Client: The target is a septal ring lytic transglycosylase of the RlpA family, from Chitinophagaceae, possibly just one domain of it.

Its sequence is: MLGVSCKPRQHTAPSMPDIGSLGNEVGHAIIIPAILHGLTTASGEKYDSTRYTGAHKSLPFGTKVLVTHTLNGKTVTVKIIDRGLVGSGQVIALSKAAAMKLDTNKIISMPVRVRYQE

My starting antibody Fv is: VH: EVQLVESGGGVVQPGRSLRLSCAASGFTDNNWYMHWVRQAPGKGLEWVAVINFNGTLKYYADSVKGRFTISRDNSKSTLYLQMNNLRAEDTAVYYCARFKAFASYGGFLGLRTIEYWGQGTLVTVSS VL: QSVLTQPPSVSAAPGQKVTISCSGSSSYISYALVSWYQQLPGTAPKLLIYDNNKRPSGIPDRFSGSKSGTSATLGITGLQTGDEADYYCGTMDWFTSKWVFGGGTKLTVL

The predicted pose of the binder on its target:
């Protein structure tokens, strides 16, 4: 379900549609290296670095997650297809395409908010 | 038993070409990434190139990009390094190595490490 | 230049403990998985530690790995003369998919 949620407006904050009232995590997103393209993930799907997908420690596979870069306001919606994070403070890993949608500055870690409907 | 055996090293003049081979045996599947890593005499390890399991993705160190080409023939279980326009600084022992990419934290997200190494083949570039 | 910095050498007596550091940016250390390799004289490198702190089968527990901030550390306790070797850290840049090694550390057991 998609709708407009009431969020405090800030100087540069984007408007955010309401995708649900549950599931909110803040931390860092990391990029999944492109060389892993074609490997079978924990869900059984193959990692395609050109699609909008991600990894999360516990969300059911297939869950759609709205990822917002907290400094620039850009967003991408990804499907969870895998497990595994490499360190503390990381809340999601993103396919290379999804990461590039959020930030083109060739960084491997970015501050994000992750929202999802349970 | 897993084995990696390099061949094709030798002495060549600057500007010439050389092709290295790495014969792999003892692997039970073909879902592996292969690297070339070199070590100049008395120096440290320098990563050269990687190729994914089916040969569709290749990455190179800046020092060799445009001159070296990594390739593989899975039907022969063989990895190759074509080295063109060789320079004196390319003088090194060249190792082939298998990268083991297993699930980390319950998934395939981490490239683990370079685990299996060959014994190396020496390339000397000199006049 | 080298994106992973190791001390050029360390030394200690048999039975003692040493640590070897590997420093780099957050891209190479904080957000990545660090491996350590032992290269005995005249031989190919051998994997010693993977995933920051895990040992492959056959590596004794006197070898340990840890990571904090932008520094990774290899620890070796109960030093033996056979531990005299070069030690390298290695990691992958997750953005470029390229691998990198530290400059190496020569361990001398006196």
């Amino acid at each position: 379900m998609l709708g407009v949620s009431c969020k405090p407006r800030q100087h540069t904050a984007p408007s955010m549609p309401d995708i649900g009232s549950l599931g909110n995590e803040v931390g860092h997103a990391i990029i999944i290296p492109a060389i892993l393209h074609g490997l079978t993930t924990a869900s059984g799907e193959k990692y395609d670095s050109t699609r909008y997908t991600g990894a999360h420690k516990s969300l059911p596979f297939g869950t759609k997650v709205l990822v917002t870069h907290t400094l620039n306001g850009k967003t991408v919606t990804v499907k969870i297809i895998d497990r595994g994070l490499v360190g503390s403070g990381q809340v999601i890993a993103l396919s290379k395409a999804a990461a590039m949608k959020l930030d083109t500055n060739k960084i491997i870690s970015m501050p994000v908010r992750v929202r999802y409907q349970e | 038993e897993v084995q990696l055996v390099e061949s094709g090293g030798g002495v060549v003049q600057p500007g010439r070409s050389l092709r290295l081979s790495c014969a792999a045996s003892g692997f039970t599947d073909n879902n592996w990434y292969m690297h070339w890593v070199r070590q100049a005499p008395g120096k440290g390890l320098e990563w050269v190139a990687v190729i994914n399991f089916n040969g569709t993705l290749k990455y190179y160190a800046d020092s060799v990009k445009g001159r070296f080409t990594i390739s593989r023939d899975n039907s022969k279980s063989t990895l190759y390094l074509q080295m063109n326009n060789l320079r004196a600084e390319d003088t090194a022992v060249y190792y082939c190595a298998r990268f083991k990419a297993f699930a980390s934290y319950g998934g395939f997200l981490g490239l683990r490490t370079i685990e299996y190494w060959g014994q190396g083949t020496l390339v000397t570039v000199s006049s | 230049q080298s994106v992973l910095t190791q001390p050029p050498s360390v030394s200690a007596a048999p039975g003692q403990k040493v640590t070897i550091s590997c420093s780099g940016s957050s891209s190479y250390i904080s957000y990545a998985l660090v491996s350590w390799y032992q290269q005995l004289p005249g031989t190919a490198p051998k994997l010693l530690i993977y995933d920051n702190n895990k040992r492959p089968s056959g590596i004794p527990d006197r070898f340990s790995g840890s990571k904090s901030g932008t520094s990774a550390t290899l620890g070796i306790t109960g030093l033996q003369t056979g531990d005299e070797a070069d030690y390298y850290c290695g990691t992958m840049d997750w953005f470029t998919s390229k691998w990198v090694f530290g400059g190496g550390t020569k361990l001398t057991v006196l």

Where is the site?

Consultant: It spans target I30 to A42, including a short helix, the loop around D82 to L85, and a patch from K96 to S109. Numbering is sequential along each chain. Antibody residues are marked heavy or light, and unmarked ones are the target's. Every structure and effect here is computed, with no binding measurements behind it.

Client: What does heavy Y59L + heavy G107T do?

Consultant: Predicted affinity falls, so the starting design remains the baseline. Heavy T107 settles against T41 and D82, but heavy L59 gives up the tyrosine's contact with I35, and light F95 loses I31 and K96. Those losses may outweigh the gains, though neither substitution is tested alone.

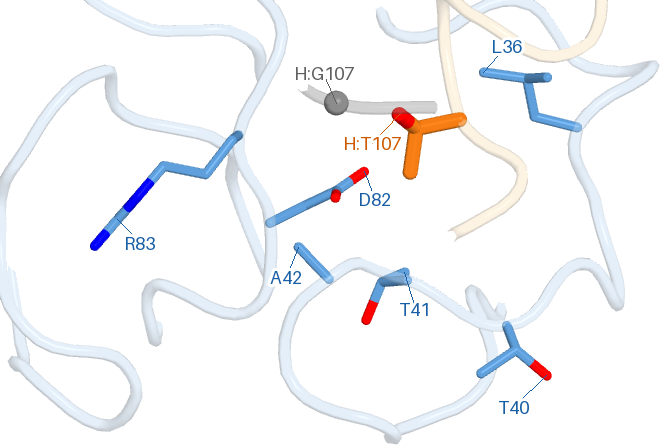
Heavy G107T near T41, D82 and R83, with the old binder overlaid on the new pose, the old residue gray, the new orange and the target blue. In every panel, a dashed line is a polar contact in that particular model; only those that persist from model to model count as bonds in the text.

Client: And light S27N?

Consultant: Predicted affinity rises, and this becomes the baseline. In CDR-L1, serine only rests against I108. Asparagine keeps that contact and hydrogen-bonds to the backbone of K106 and I108, probably because its longer amide side chain can reach them.

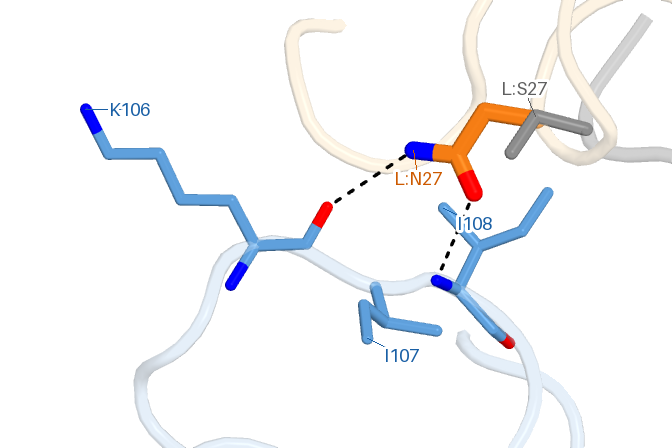
Light S27N beside K106, I107 and I108.

Client: What about heavy F102Q + light F95W?

Consultant: The pair is predicted to be beneficial and is carried forward. In CDR-L3, tryptophan retains phenylalanine's contacts with K96, M100 and K106 and adds I31, A99 and D103. Heavy 102 has no steady contact either way, so the larger ring is the likelier cause, though the step doesn't isolate it.

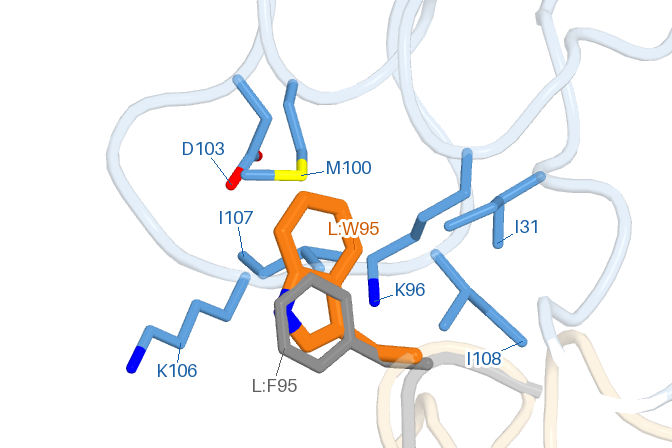
Light F95W among I31, K96, M100, D103 and K106.

Client: How does heavy Y33I + heavy G107N fare?

Consultant: It is expected to be a stronger binder, and both substitutions stay. In CDR-H1, isoleucine gives up tyrosine's L39 contact and hydrogen bond to the I35 backbone, and lies against I35 and L36, a plausible match for that hydrophobic helix. Heavy N107 only grazes D82 to G84, while heavy N52 gains a bond to the H37 backbone. The credit can't be divided.

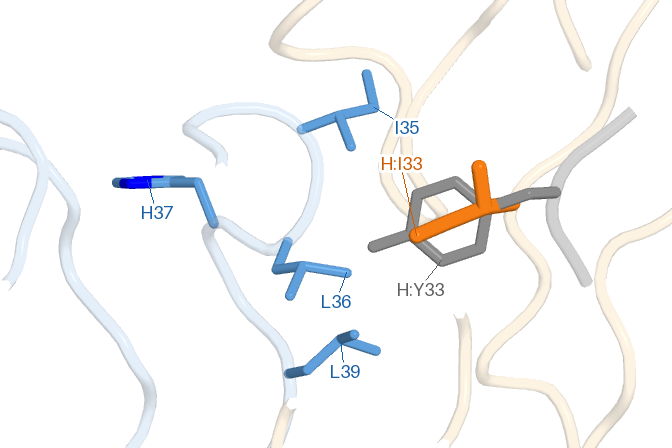
Heavy Y33I with I35, L36, H37 and L39.

Client: Heavy I51F + heavy Y59W?

Consultant: Predicted affinity is lower, so the baseline holds. Heavy W59 adds A34 to its I35 contact, but heavy L57 loses both, and heavy F51 makes no steady contact. The added bulk may unsettle CDR-H2. Both replacements of heavy Y59 occur in losing pairs, which tentatively favors tyrosine.

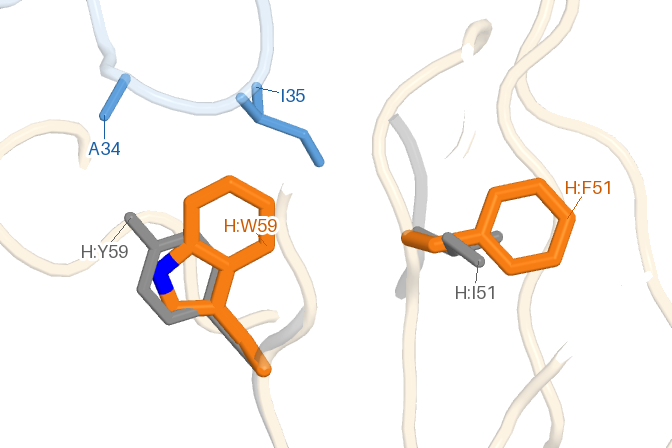
Heavy Y59W and heavy I51F near A34 and I35.

Client: What happens with heavy F53S + heavy K100D + heavy F108G + light W94Y?

Consultant: This design is more likely to bind, by the model, and becomes the baseline. Heavy 53 largely lets go of G38 and L39, and heavy 108 loses its packing and its backbone bond to D82. Light Y94 keeps I30, P33 and I108 but drops V86, while heavy 100 has no steady contact before or after. Meanwhile heavy L109 in CDR-H3 gains L36, L39 and T41. Removing bulk may let that leucine settle in, but no single substitution can be credited.

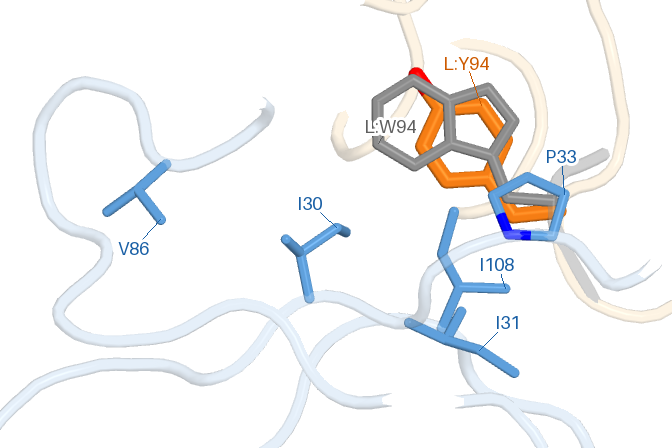
Light W94Y with I30, P33, V86 and I108.

Client: And heavy N52S + heavy L109I?

Consultant: The pair is predicted to be neutral and is not adopted. Serine loses asparagine's bond to H37 and only brushes I35. Isoleucine keeps L39, T41, Y47 and the backbone bond to D82, but misses L36 and L85. The contacts don't explain why these losses are tolerated.

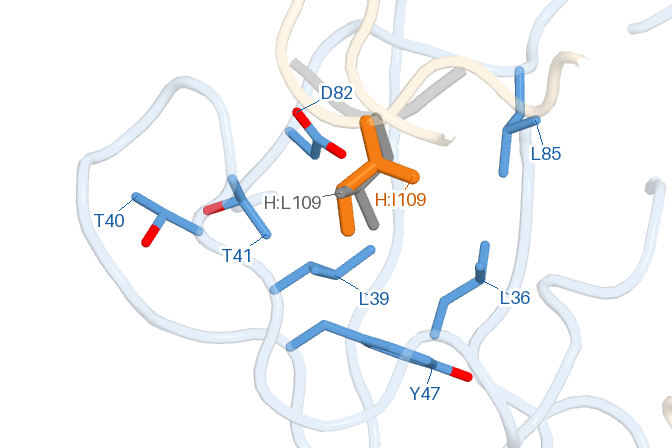
Heavy L109I among L36, L39, T41, Y47, D82 and L85.

Client: What about heavy N31I + heavy N52W?

Consultant: Predicted affinity falls sharply, and the baseline stands. Heavy 31 loses L39. Heavy W52 still bonds to the H37 backbone but moves off I35 onto H37 and G38. Since serine is tolerated in the previous step, crowding by the ring is plausible, though heavy I31 may contribute.

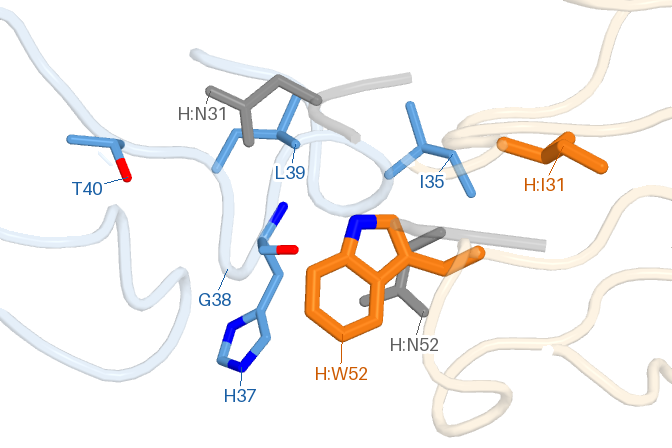
Heavy N52W and heavy N31I near I35, H37, G38 and L39.

Client: Light Y31H?

Consultant: Predicted affinity is about the same, so tyrosine stays. The smaller ring keeps I108 and S109 and loses I107, suggesting that contact adds little.

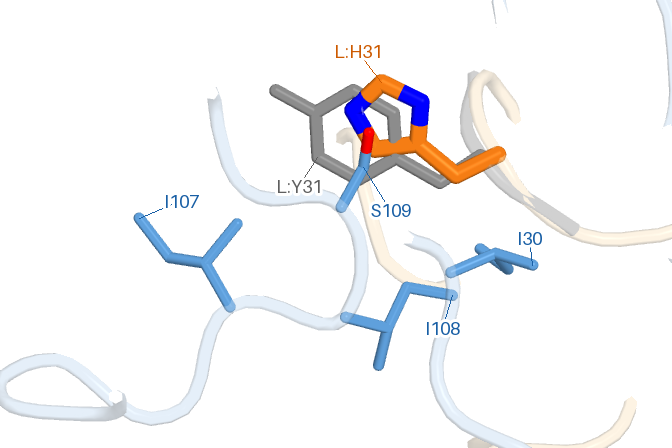
Light Y31H beside I107, I108 and S109.

Client: How about heavy I33L + heavy N52H?

Consultant: That is expected to be a much weaker binder and is dropped. Heavy L33 trades L36 for L39. Heavy H52, like the tryptophan, keeps the H37 bond but leaves I35, lying against H37, G38 and L39. Both large falls involve a ring at heavy 52, which points to limited room, although each comes with another substitution.

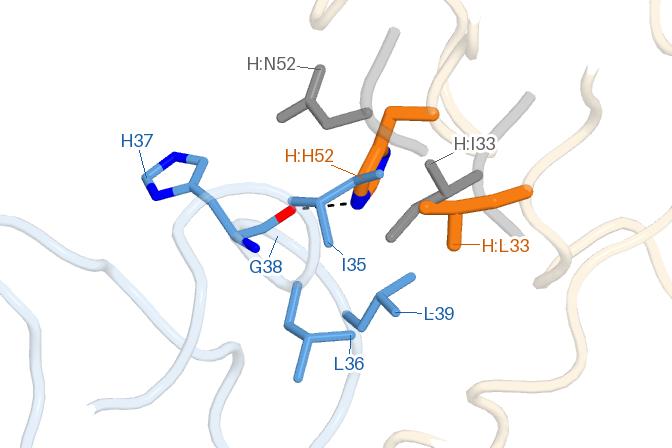
Heavy N52H and heavy I33L along I35 to L39.

Client: What does light S97T do?

Consultant: It is predicted to be deleterious, so serine stays. Threonine still touches I35 but loses the hydrogen bonds to the A34 and I35 backbone. Its extra methyl group probably keeps the hydroxyl from lining up with the helix.

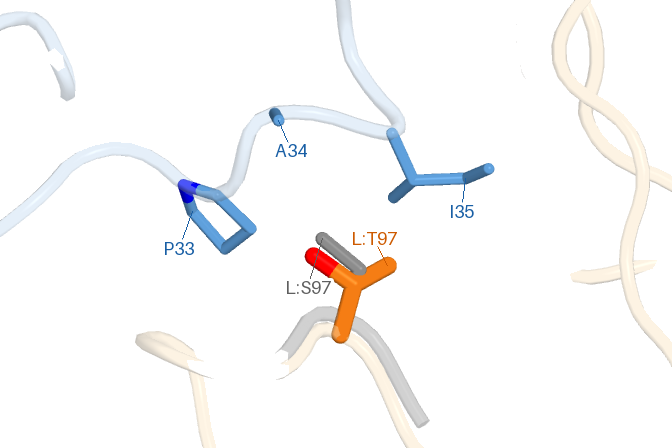
Light S97T next to P33, A34 and I35.

Client: And heavy G110R?

Consultant: Predicted affinity hardly moves, and the baseline is unchanged. Like glycine, arginine only skims L85, so its charge apparently finds no partner. Light Y31 also loses I107.

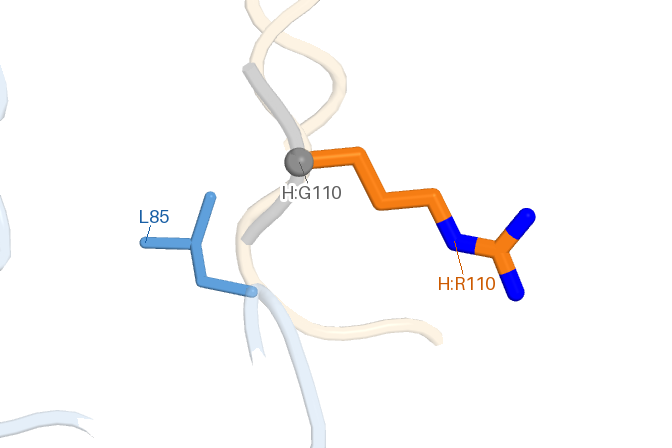
Heavy G110R near L85.

Client: Heavy N31D + heavy L57I?

Consultant: The pair is predicted to be neutral and is left out. Aspartate keeps L39 and adds hydrogen bonds to T40, including its backbone, while isoleucine keeps H37 but loses A34. The cost of stripping water from a charged group may offset the new bonds.

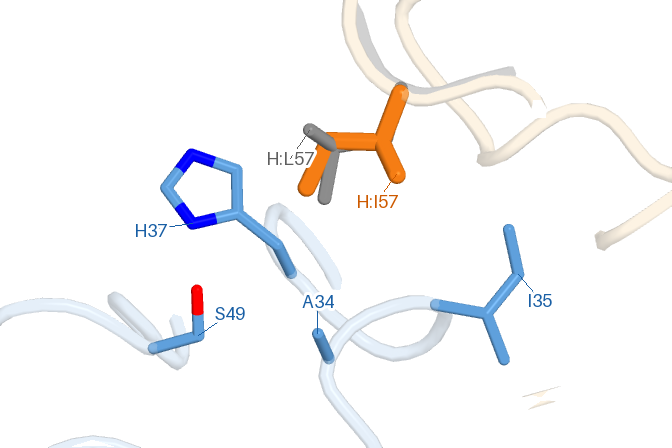
Heavy L57I with A34, I35, H37 and S49.

Client: What about heavy L57Y + light Y31S?

Consultant: The design is about as likely to bind, by the model, so the baseline stays. Heavy Y57 keeps A34 and H37 and adds a hydrogen bond to S49, while light S31 retains only I108. Either the effects cancel or both are small.

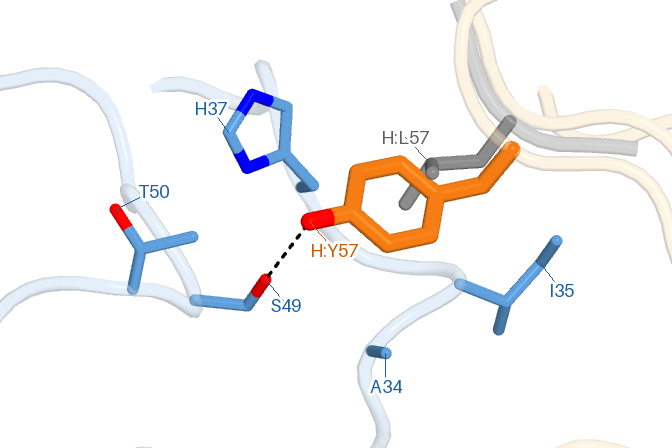
Heavy L57Y near A34, H37 and S49.

Client: And heavy L57G alone?

Consultant: Predicted affinity is essentially unchanged, and leucine is retained. Glycine gives up A34 and H37 and only grazes I35, so the side chain here seems to contribute little.

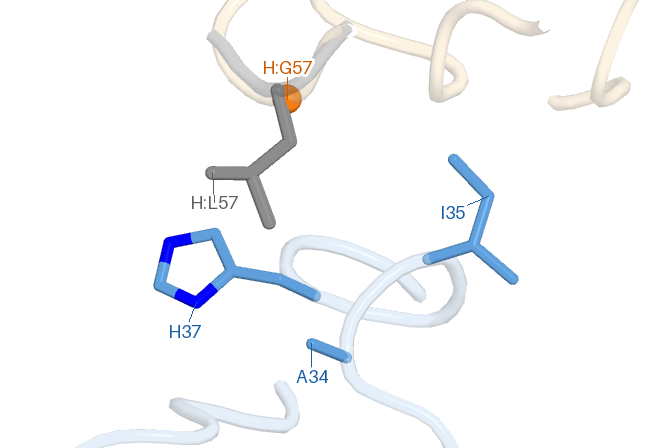
Heavy L57G beside A34, I35 and H37.

Client: How does heavy G108Y fare?

Consultant: It is predicted to be neutral and is not taken up. Tyrosine lies against R83 and G84, whereas glycine only brushes T41, A42 and D82. A ring evidently fits, so removing one here need not explain the earlier gain.

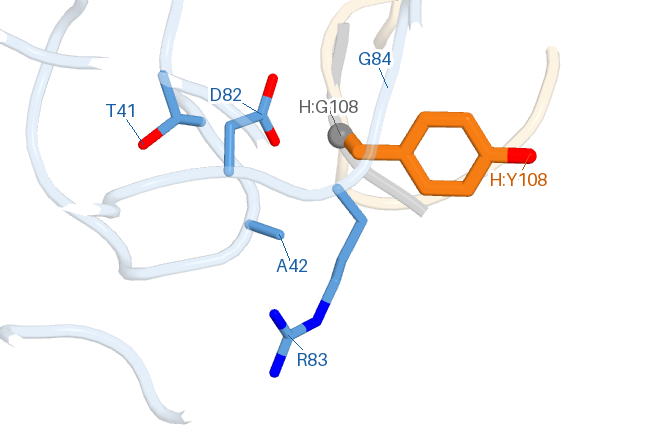
Heavy G108Y with T41, A42, D82, R83 and G84.

Client: Which design is best overall?

Consultant: The baseline from the sixth step, with heavy Y33I + F53S + K100D + F102Q + G107N + F108G and light S27N + W94Y + F95W. Its predicted affinity is far higher than the starting design's, and its interface is modelled with confidence.

Its sequence is: VH: EVQLVESGGGVVQPGRSLRLSCAASGFTDNNWIMHWVRQAPGKGLEWVAVINSNGTLKYYADSVKGRFTISRDNSKSTLYLQMNNLRAEDTAVYYCARFDAQASYGNGLGLRTIEYWGQGTLVTVSS VL: QSVLTQPPSVSAAPGQKVTISCSGSSNYISYALVSWYQQLPGTAPKLLIYDNNKRPSGIPDRFSGSKSGTSATLGITGLQTGDEADYYCGTMDYWTSKWVFGGGTKLTVL

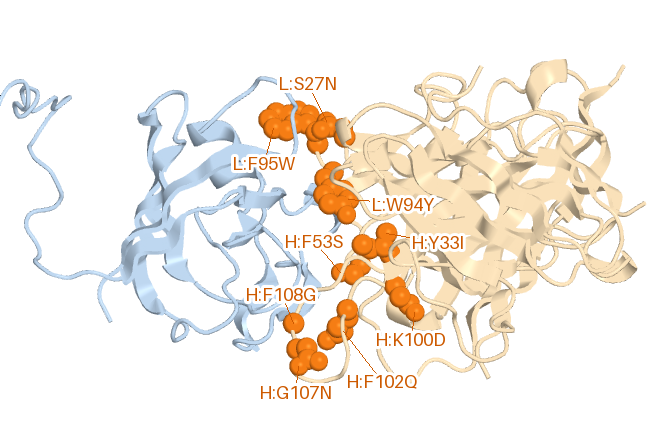
The whole final complex, with the target pale blue, the binder pale orange and side chains that differ from the start as orange spheres.

Client: So what does this target want from a binder?

Consultant: The predictions favor hydrophobic cover for the helix and its surroundings: heavy I33, V50 and Y59 on I35, an aliphatic residue at heavy 109 against L39, T41 and Y47, and heavy L111 on P33, L36 and L85. They also favor aromatics in CDR-L3, with light Y94 on I30, P33 and I108 and light W95 against I31, K96 and M100, though that evidence comes from combined substitutions.

The clearest preferences are for small polar groups that bond to target backbone: asparagine at light 27 for K106 and I108, and serine at light 97 for A34 and I35. Heavy 57, 108 and 110 and light 31 look permissive, and added contacts there bring no predicted gain. The predictions argue against threonine at light 97 and, less directly, against replacing heavy Y59 or putting a ring at heavy 52, where asparagine or serine fits.